Side-chain changes in a nanobody designed against a Streptomyces DUF6415 protein

The target was a DUF6415 family natural product biosynthesis protein from Streptomyces, or possibly one domain of it. Its site comprised two helical stretches, an adjoining loop and the C-terminal tail.

Target sequence: MSDTREMASGTAPLDLATMREAVDRLLDPDAVPDALPPVREELVTLTLQIRGHLQLILSELEQSIGRLQPGSVCRYTLRQCLWEAHSRLEAQPSSRYGGEVGHARRLARVLRALCEHYEQMAQPPS

Starting nanobody: QVQLVESGGGLVQAGGSLRLSCAASGSISRIFAYGWYRQAPGKQRDFLAVILLSGSPYYADSVKGRFTISRDNAKNTAYLQMNSLKVEDTAVYYCAAVSRGGRAREYWGQGTQVTVSS

In silico complex, binder last:
């Protein structure tokens, strides 16, 4: 096996499995035993992880969106999701909307959506 | 190969509600996203809402809080619940769908008329 992976460090495929694992820790109440609401220390760690994942996937998708045809549903949909992601990253936790857990879950939902877009754009033609 | 059929349009008084449906049929394995758009006479087609395979929705600011998009993957159908309708919502409403895959195809319905009277 060659060392082709090192040549694509700036364009290396994102590790969606790792990103989705963090998302599932926050969004899947039936994933036993770690589906229970995280304790505060773990919640802080997950939130930081999800924010880091968001930074990575946003960078990749913003570089890739220009390859989508202007006026297409795909391009418009991705642009809306990117805008929502930036909005969630800039938002602060609110006691009215679930506090720190609610904030983390909103970040996780937008990360999940961005993973879907990334996977869609990366799939070979069928 | 894929056909989209909108239904649920019609005449409604301002302040009222309508629910639009978009049924997908034909040779499809899975729809990545459904979108709703509208076009009033002489105007450009406007984006309203989109929903991804996981159920993640996104809305245009002009309809946020009044319109709700949803989908039923088992039936290959998307819905647009429209509440608090205004005369300016009068338009032909179009459903769009994006198939899965790197060379995803976009499909459009023929549209359904929504007329909001004062």
């Amino acid at each position: 096996m060659s060392d082709t992976r090192e040549m694509a460090s700036g364009t290396a495929p994102l590790d969606l499995a790792t990103m989705r694992e963090a998302v599932d820790r926050l969004l899947d109440p039936d994933a036993v035993p770690d589906a229970l609401p995280p304790v505060r220390e773990e919640l802080v760690t997950l939130t930081l992880q999800i924010r880091g994942h968001l930074q990575l996937i946003l960078s990749e998708l913003e570089q890739s969106i220009g390859r989508l045809q202007p006026g297409s549903v795909c391009r418009y949909t991705l642009r809306q999701c990117l805008w929502e992601a930036h909005s969630r990253l800039e938002a602060q936790p609110s006691s009215r909307y679930g506090g720190e857990v609610g904030h983390a879950r909103r970040l996780a939902r937008v990360l999940r959506a961005l993973c879907e877009h990334y996977e869609q754009m990366a799939q070979p033609p069928s | 190969q894929v056909q989209l059929v909108e239904s649920g349009g019609g005449l409604v008084q301002a302040g009222g509600s309508l629910r639009l449906s978009c049924a997908a049929s034909g040779s499809i394995s899975r729809i990545f996203a459904y979108g709703w758009y509208r076009q009033a006479p002489g105007k450009q087609r406007d984006f309203l809402a989109v929903i991804l395979l996981s159920g993640s929705p996104y809305y245009a600011d002009s309809v946020k809080g009044r319109f709700t998009i949803s989908r039923d993957n088992a039936k290959n159908t998307a819905y647009l619940q429209m509440n608090s309708l205004k005369v300016e919502d009068t338009a032909v409403y179009y459903c769009a769908a994006v198939s899965r895959g790197g060379r995803a195809r976009e499909y459009w319905g023929q549209g359904t008329q929504v007329t909001v009277s004062s």

All structures were predicted, and every binding outcome was computed from them rather than measured. Numbering is sequential along each chain.

The starting nanobody was the first template, meaning the best design so far, from which each variant was made and against which it was judged. Its CDR1 and CDR2 met the target helix bearing E116, its framework lay against target V73, Y76 and Q80, and CDR3 reached the tail.

The first variant, S56N+S99D+G101R, had far lower predicted affinity. In the template, binder S99 and G101 made backbone hydrogen bonds to target Q120, and G101 also to Q123, while binder S56 only grazed the site. The variant could not be placed reliably, and the changes' separate effects were unresolved.

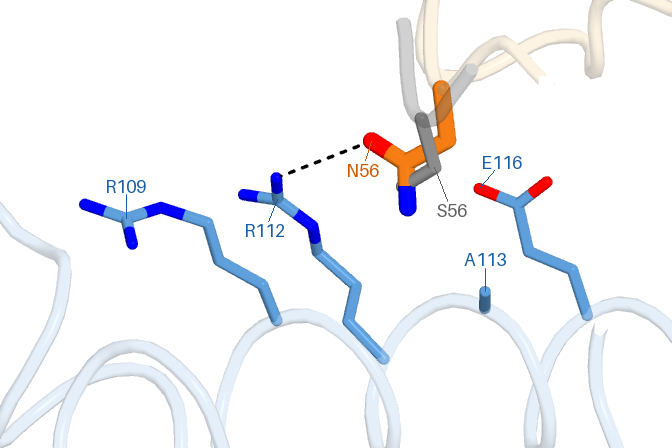
S56N beside target R109, R112, A113 and E116, with the old side chain gray, the new one orange and target residues blue. Only one of the repeated predictions is pictured each time, with dashes for its possible hydrogen bonds; the text follows the consensus of the predictions, so the two can differ.

G101R alone scored far below the template. It too lacked a dependable pose, so this change sufficed for a large loss. Glycine may have allowed a backbone shape or close approach near target Q120 and Q123 that arginine could not match.

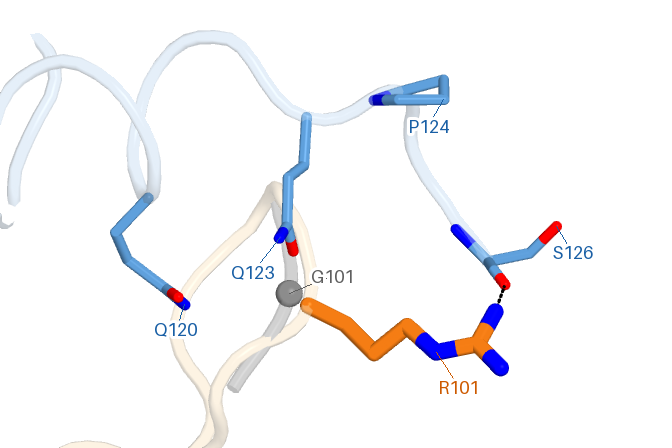
G101R with target Q120, Q123, P124 and S126.

F32H+S56N was predicted to weaken binding greatly. Binder F32 had rested against target E116, H117 and Q120. A smaller, more polar histidine might have filled that space poorly, but no trustworthy pose emerged, and S56N could have contributed.

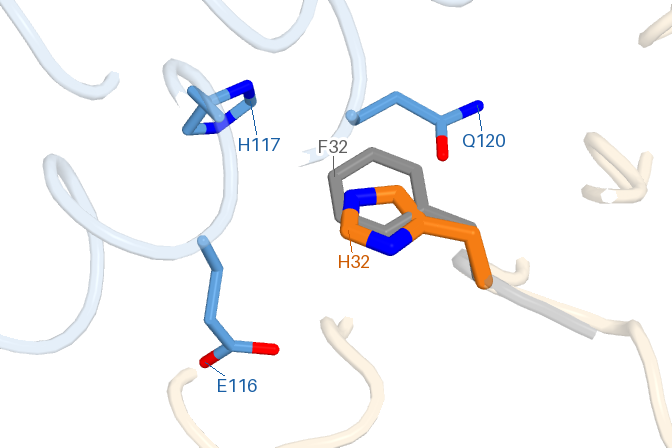
F32H laid onto the template's pose, near target E116, H117 and Q120.

With S54V+S56N, predicted affinity decreased sharply. Binder S54 had hydrogen-bonded to target E116 through both backbone and side chain. Valine lacks the hydroxyl, but the variant's placement was uncertain and neither change could be blamed separately.

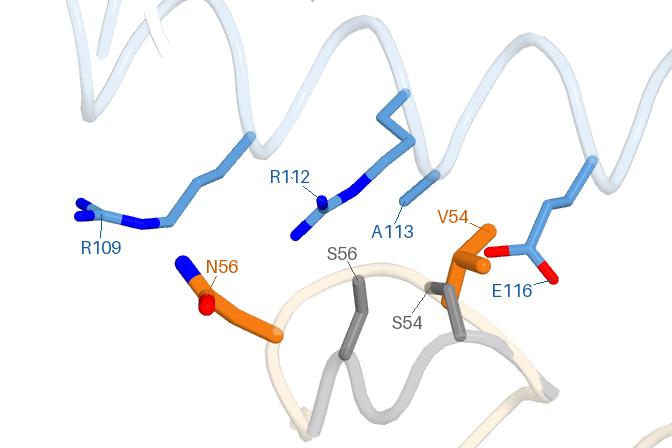
S54V+S56N laid onto the template's pose, near target R109, R112, A113 and E116.

F32Y was disfavored by the calculation. Tyrosine added only a hydroxyl to the ring that had contacted target E116, H117 and Q120. That group may have been crowded or costly to bury, although there was no reliable pose to confirm this.

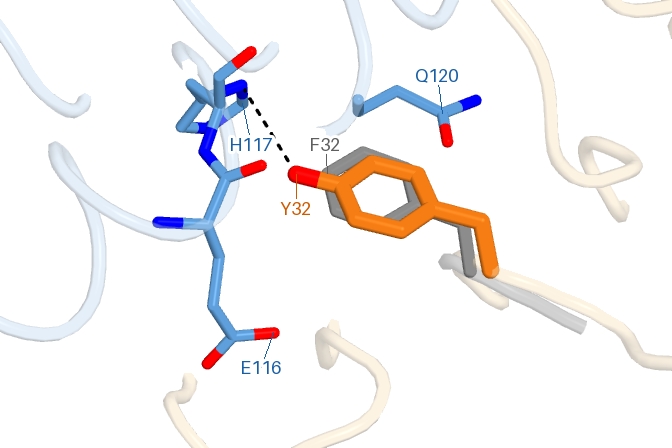
F32Y beside target E116, H117 and Q120.

Y59L left predicted affinity about the same. Neither side chain made steady contact with the target, which probably explained the tolerance. The starting design remained the template.

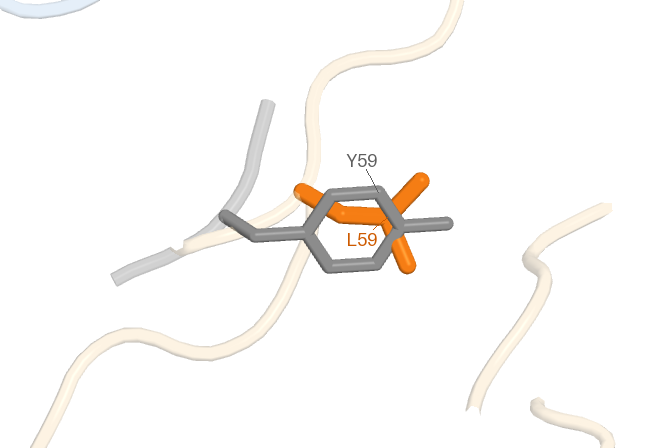
Y59L, with no target residue close enough to be drawn.

A33L+L53Y+E106D scored above the template. Binder A33 had made no lasting contact, whereas the larger leucine reached target T77. Binder L53 had only brushed target E116, and Y53 formed a backbone hydrogen bond to it. The shorter binder D106 stayed against target S72 and V73, keeping the hydrogen bond to the V73 backbone but losing that to C74. The added contacts plausibly outweighed this loss, though no change was isolated. All three entered the template.

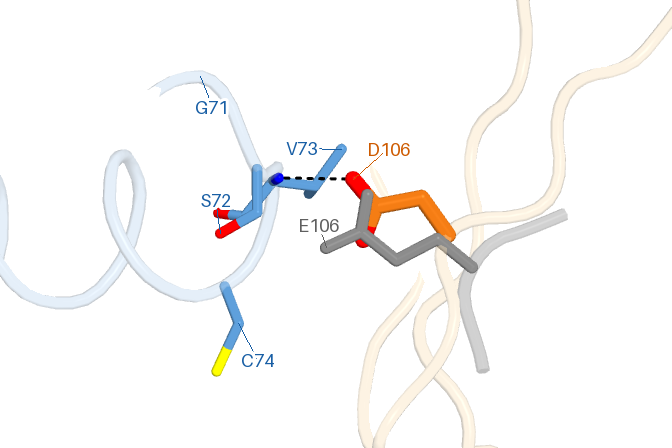
E106D with target G71, S72, V73 and C74.

With R100S+A104D, predicted affinity increased. Binder position 100 stayed at the fringe of the interface. Binder A104 had skimmed target Q120, while D104 settled against target L68 and Q69. Binder R103 also gained contact with L68, although G101 lost its backbone bond to Q120. Better seating of CDR3 or its reduced positive charge may have helped, and both changes were carried forward.

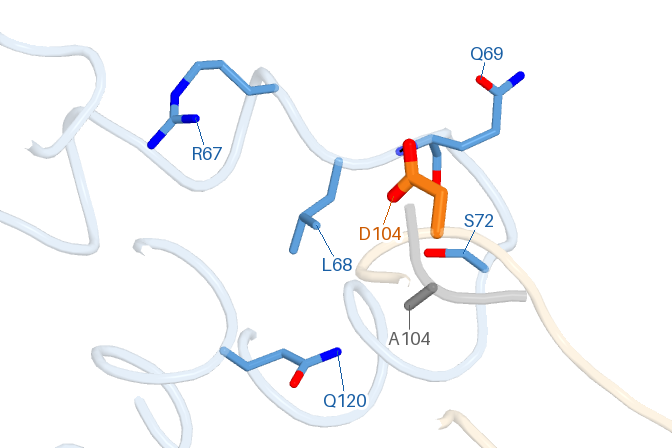
A104D among target R67, L68, Q69, S72 and Q120.

Predicted affinity was lower for S56L+Y58H. Leucine turned a marginal contact into packing against target A113, while histidine touched target Q80 instead of T77 and C81, where tyrosine had lain. Losing the larger ring may have cost more than leucine supplied, but either change could have been responsible.

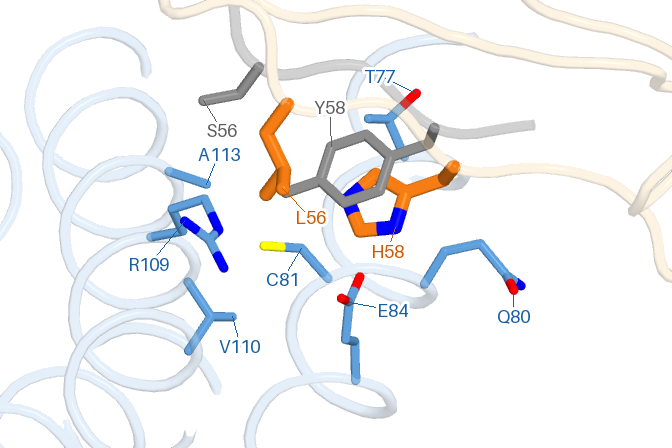
S56L+Y58H with target T77, Q80, C81, E84, R109, V110 and A113.

L33Q+D104E+D106I was strongly disfavored by the calculation. Binder L33 by now touched target V73 and T77; glutamine hydrogen-bonded to T77 but lost V73. Binder E104 left target L68 and Q69 for a bond to the C74 backbone, and binder R103 also lost L68. Isoleucine at 106 still touched V73 but could not accept a hydrogen bond from its backbone. The new polar contacts apparently did not replace what was lost.

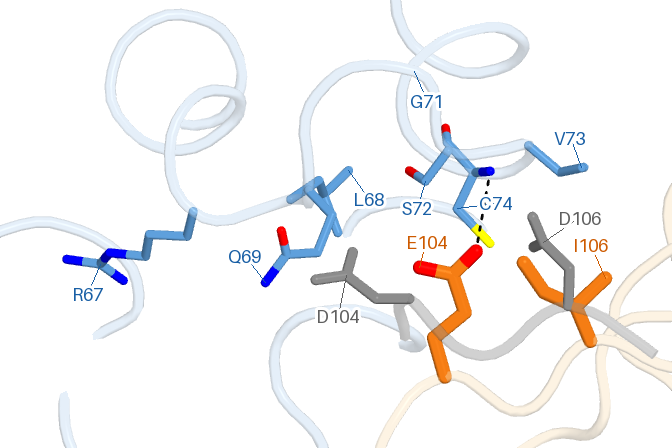
D104E+D106I near target R67, L68, Q69, G71, S72, V73 and C74.

V50L+G101Y+R103Y scored far below the template. Binder position 50 kept its contact with target T77, and Y101 merely brushed the tail. Tyrosine at 103 removed a positive charge near target R67 and lay against L68, C74 and M121, leaving Q120. Elsewhere, binder L33 lost target V73 and binder D104 lost target Q69. The added bulk may have displaced these neighbors, though the contacts did not clearly explain so large a drop.

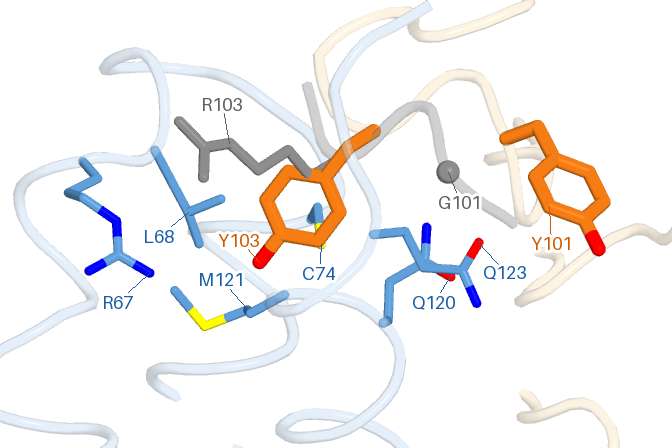
G101Y+R103Y with target R67, L68, C74, Q120, M121 and Q123.

G101S+G102L was predicted to weaken binding. Both glycines had touched the target only lightly, as did the serine, while leucine packed against target Q120 and M121. However, the backbone bond to Q120 shifted from binder S99 to S100, and binder L33 and R103 lost target V73 and L68, respectively. The loop seemed to benefit more from glycine's conformational freedom than from extra packing.

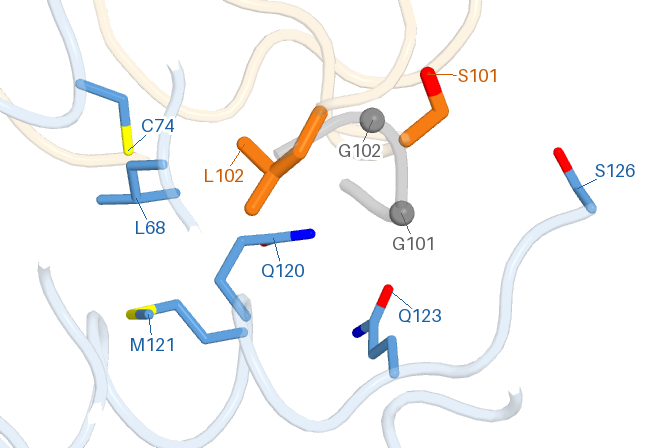
G101S+G102L beside target L68, C74, Q120, M121, Q123 and S126.

For L33D, predicted affinity was much lower. Leucine had covered target V73 and T77, and the variant had no reliable pose. A carboxylate there would probably have shed water without finding a compensating charge.

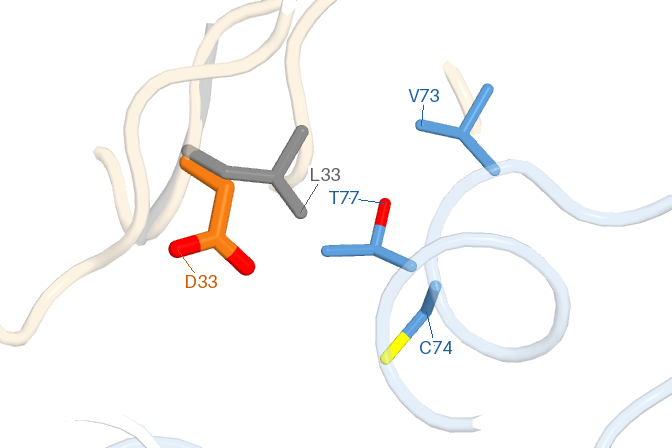
L33D laid onto the template's pose, near target V73, C74 and T77.

L33F decreased predicted affinity steeply. The ring contacted target C74 and H117 instead of V73 and T77. Neighboring binder F32 lost target E116 and H117, and binder S99 lost its bond to Q120. Hydrophobicity alone was thus insufficient, and the position appeared to need leucine's size and shape.

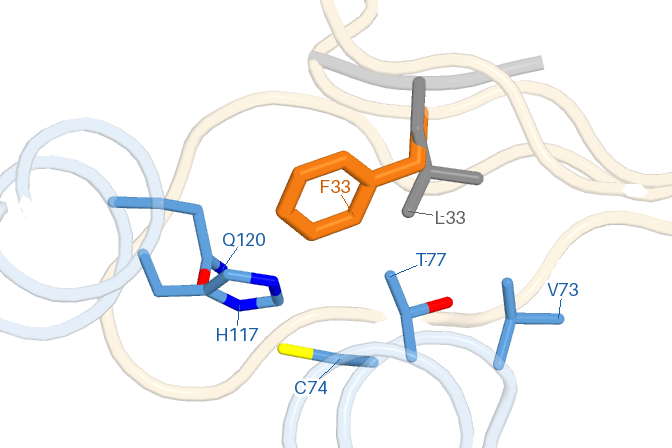
L33F with target V73, C74, T77, H117 and Q120.

F32Y+Y53S+D104N scored far lower than the template. Each new side chain added hydrogen bonding: Y32 to target H117, S53 to E116 and N104 to Q120. Yet position 104 lost target Q69, and binder L33 and R103 again lost V73 and L68. Hydrogen bonds to the target replace bonds to water, so they may have repaid little of the lost packing. The result agreed with F32Y alone, without isolating it here.

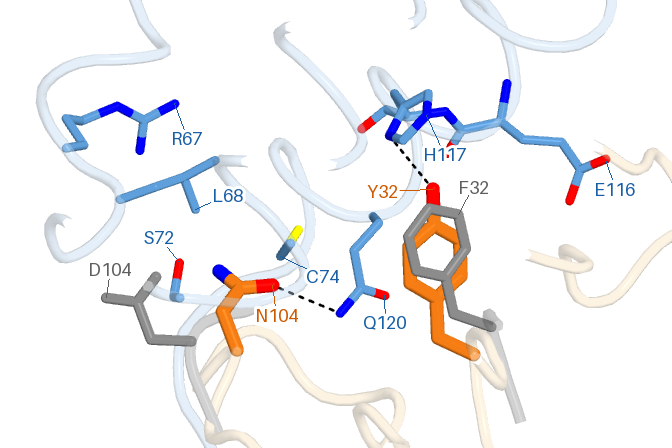
F32Y+D104N near target R67, L68, S72, C74, E116, H117 and Q120.

S54V alone was predicted to strengthen binding. Valine gave up serine's side-chain hydrogen bond to target E116, kept the backbone bond, and packed against R112 and E116, plausibly along their nonpolar stems. Binder Y58 traded target C81 for packing and a hydrogen bond with Q80, and binder G102 gained a backbone bond to Q120. The change was kept. The earlier loss with S54V+S56N may therefore have reflected S56N or the different template.

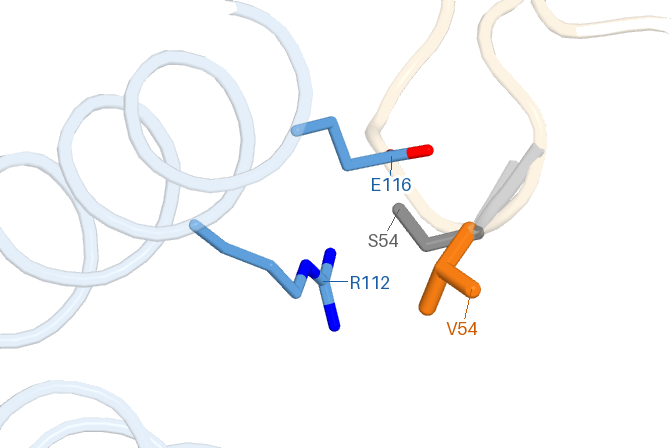
S54V beside target R112 and E116.

The best design overall was A33L+L53Y+S54V+R100S+A104D+E106D, with a confidently modelled interface and far higher predicted affinity than the start.

Final nanobody: QVQLVESGGGLVQAGGSLRLSCAASGSISRIFLYGWYRQAPGKQRDFLAVILYVGSPYYADSVKGRFTISRDNAKNTAYLQMNSLKVEDTAVYYCAAVSSGGRDRDYWGQGTQVTVSS

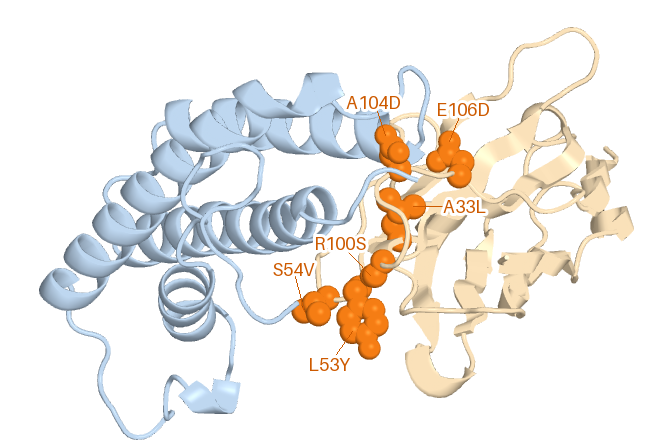
The final complex, with the target pale blue, the binder pale orange and side chains that differ from the start as orange spheres.

Against this target, the predictions favored phenylalanine at binder position 32, lying on target E116, H117 and Q120, and a medium-sized aliphatic residue at 33, joining binder Y37 and W108 around target V73. In CDR2 they favored backbone hydrogen bonds from positions 53 to 55 to target E116, with a small hydrophobe at 54. Binder F47, V50 and Y58 covered target Y76, T77 and Q80. In CDR3, the favored arrangement kept glycines at 101 and 102, backbone bonds to target Q120, and R103 spanning target L68 and the tail, with short acidic side chains at 104 and 106 bonding to the backbones of target Q69 and V73.

The calculation disfavored aspartate or phenylalanine at binder position 33, a more polar ring at 32, and replacement of the two CDR3 glycines. Every variant that replaced binder S56 also scored lower, although that position was never changed alone. Extra hydrogen bonds were generally not favored when packing on target V73 and L68 was lost along the way.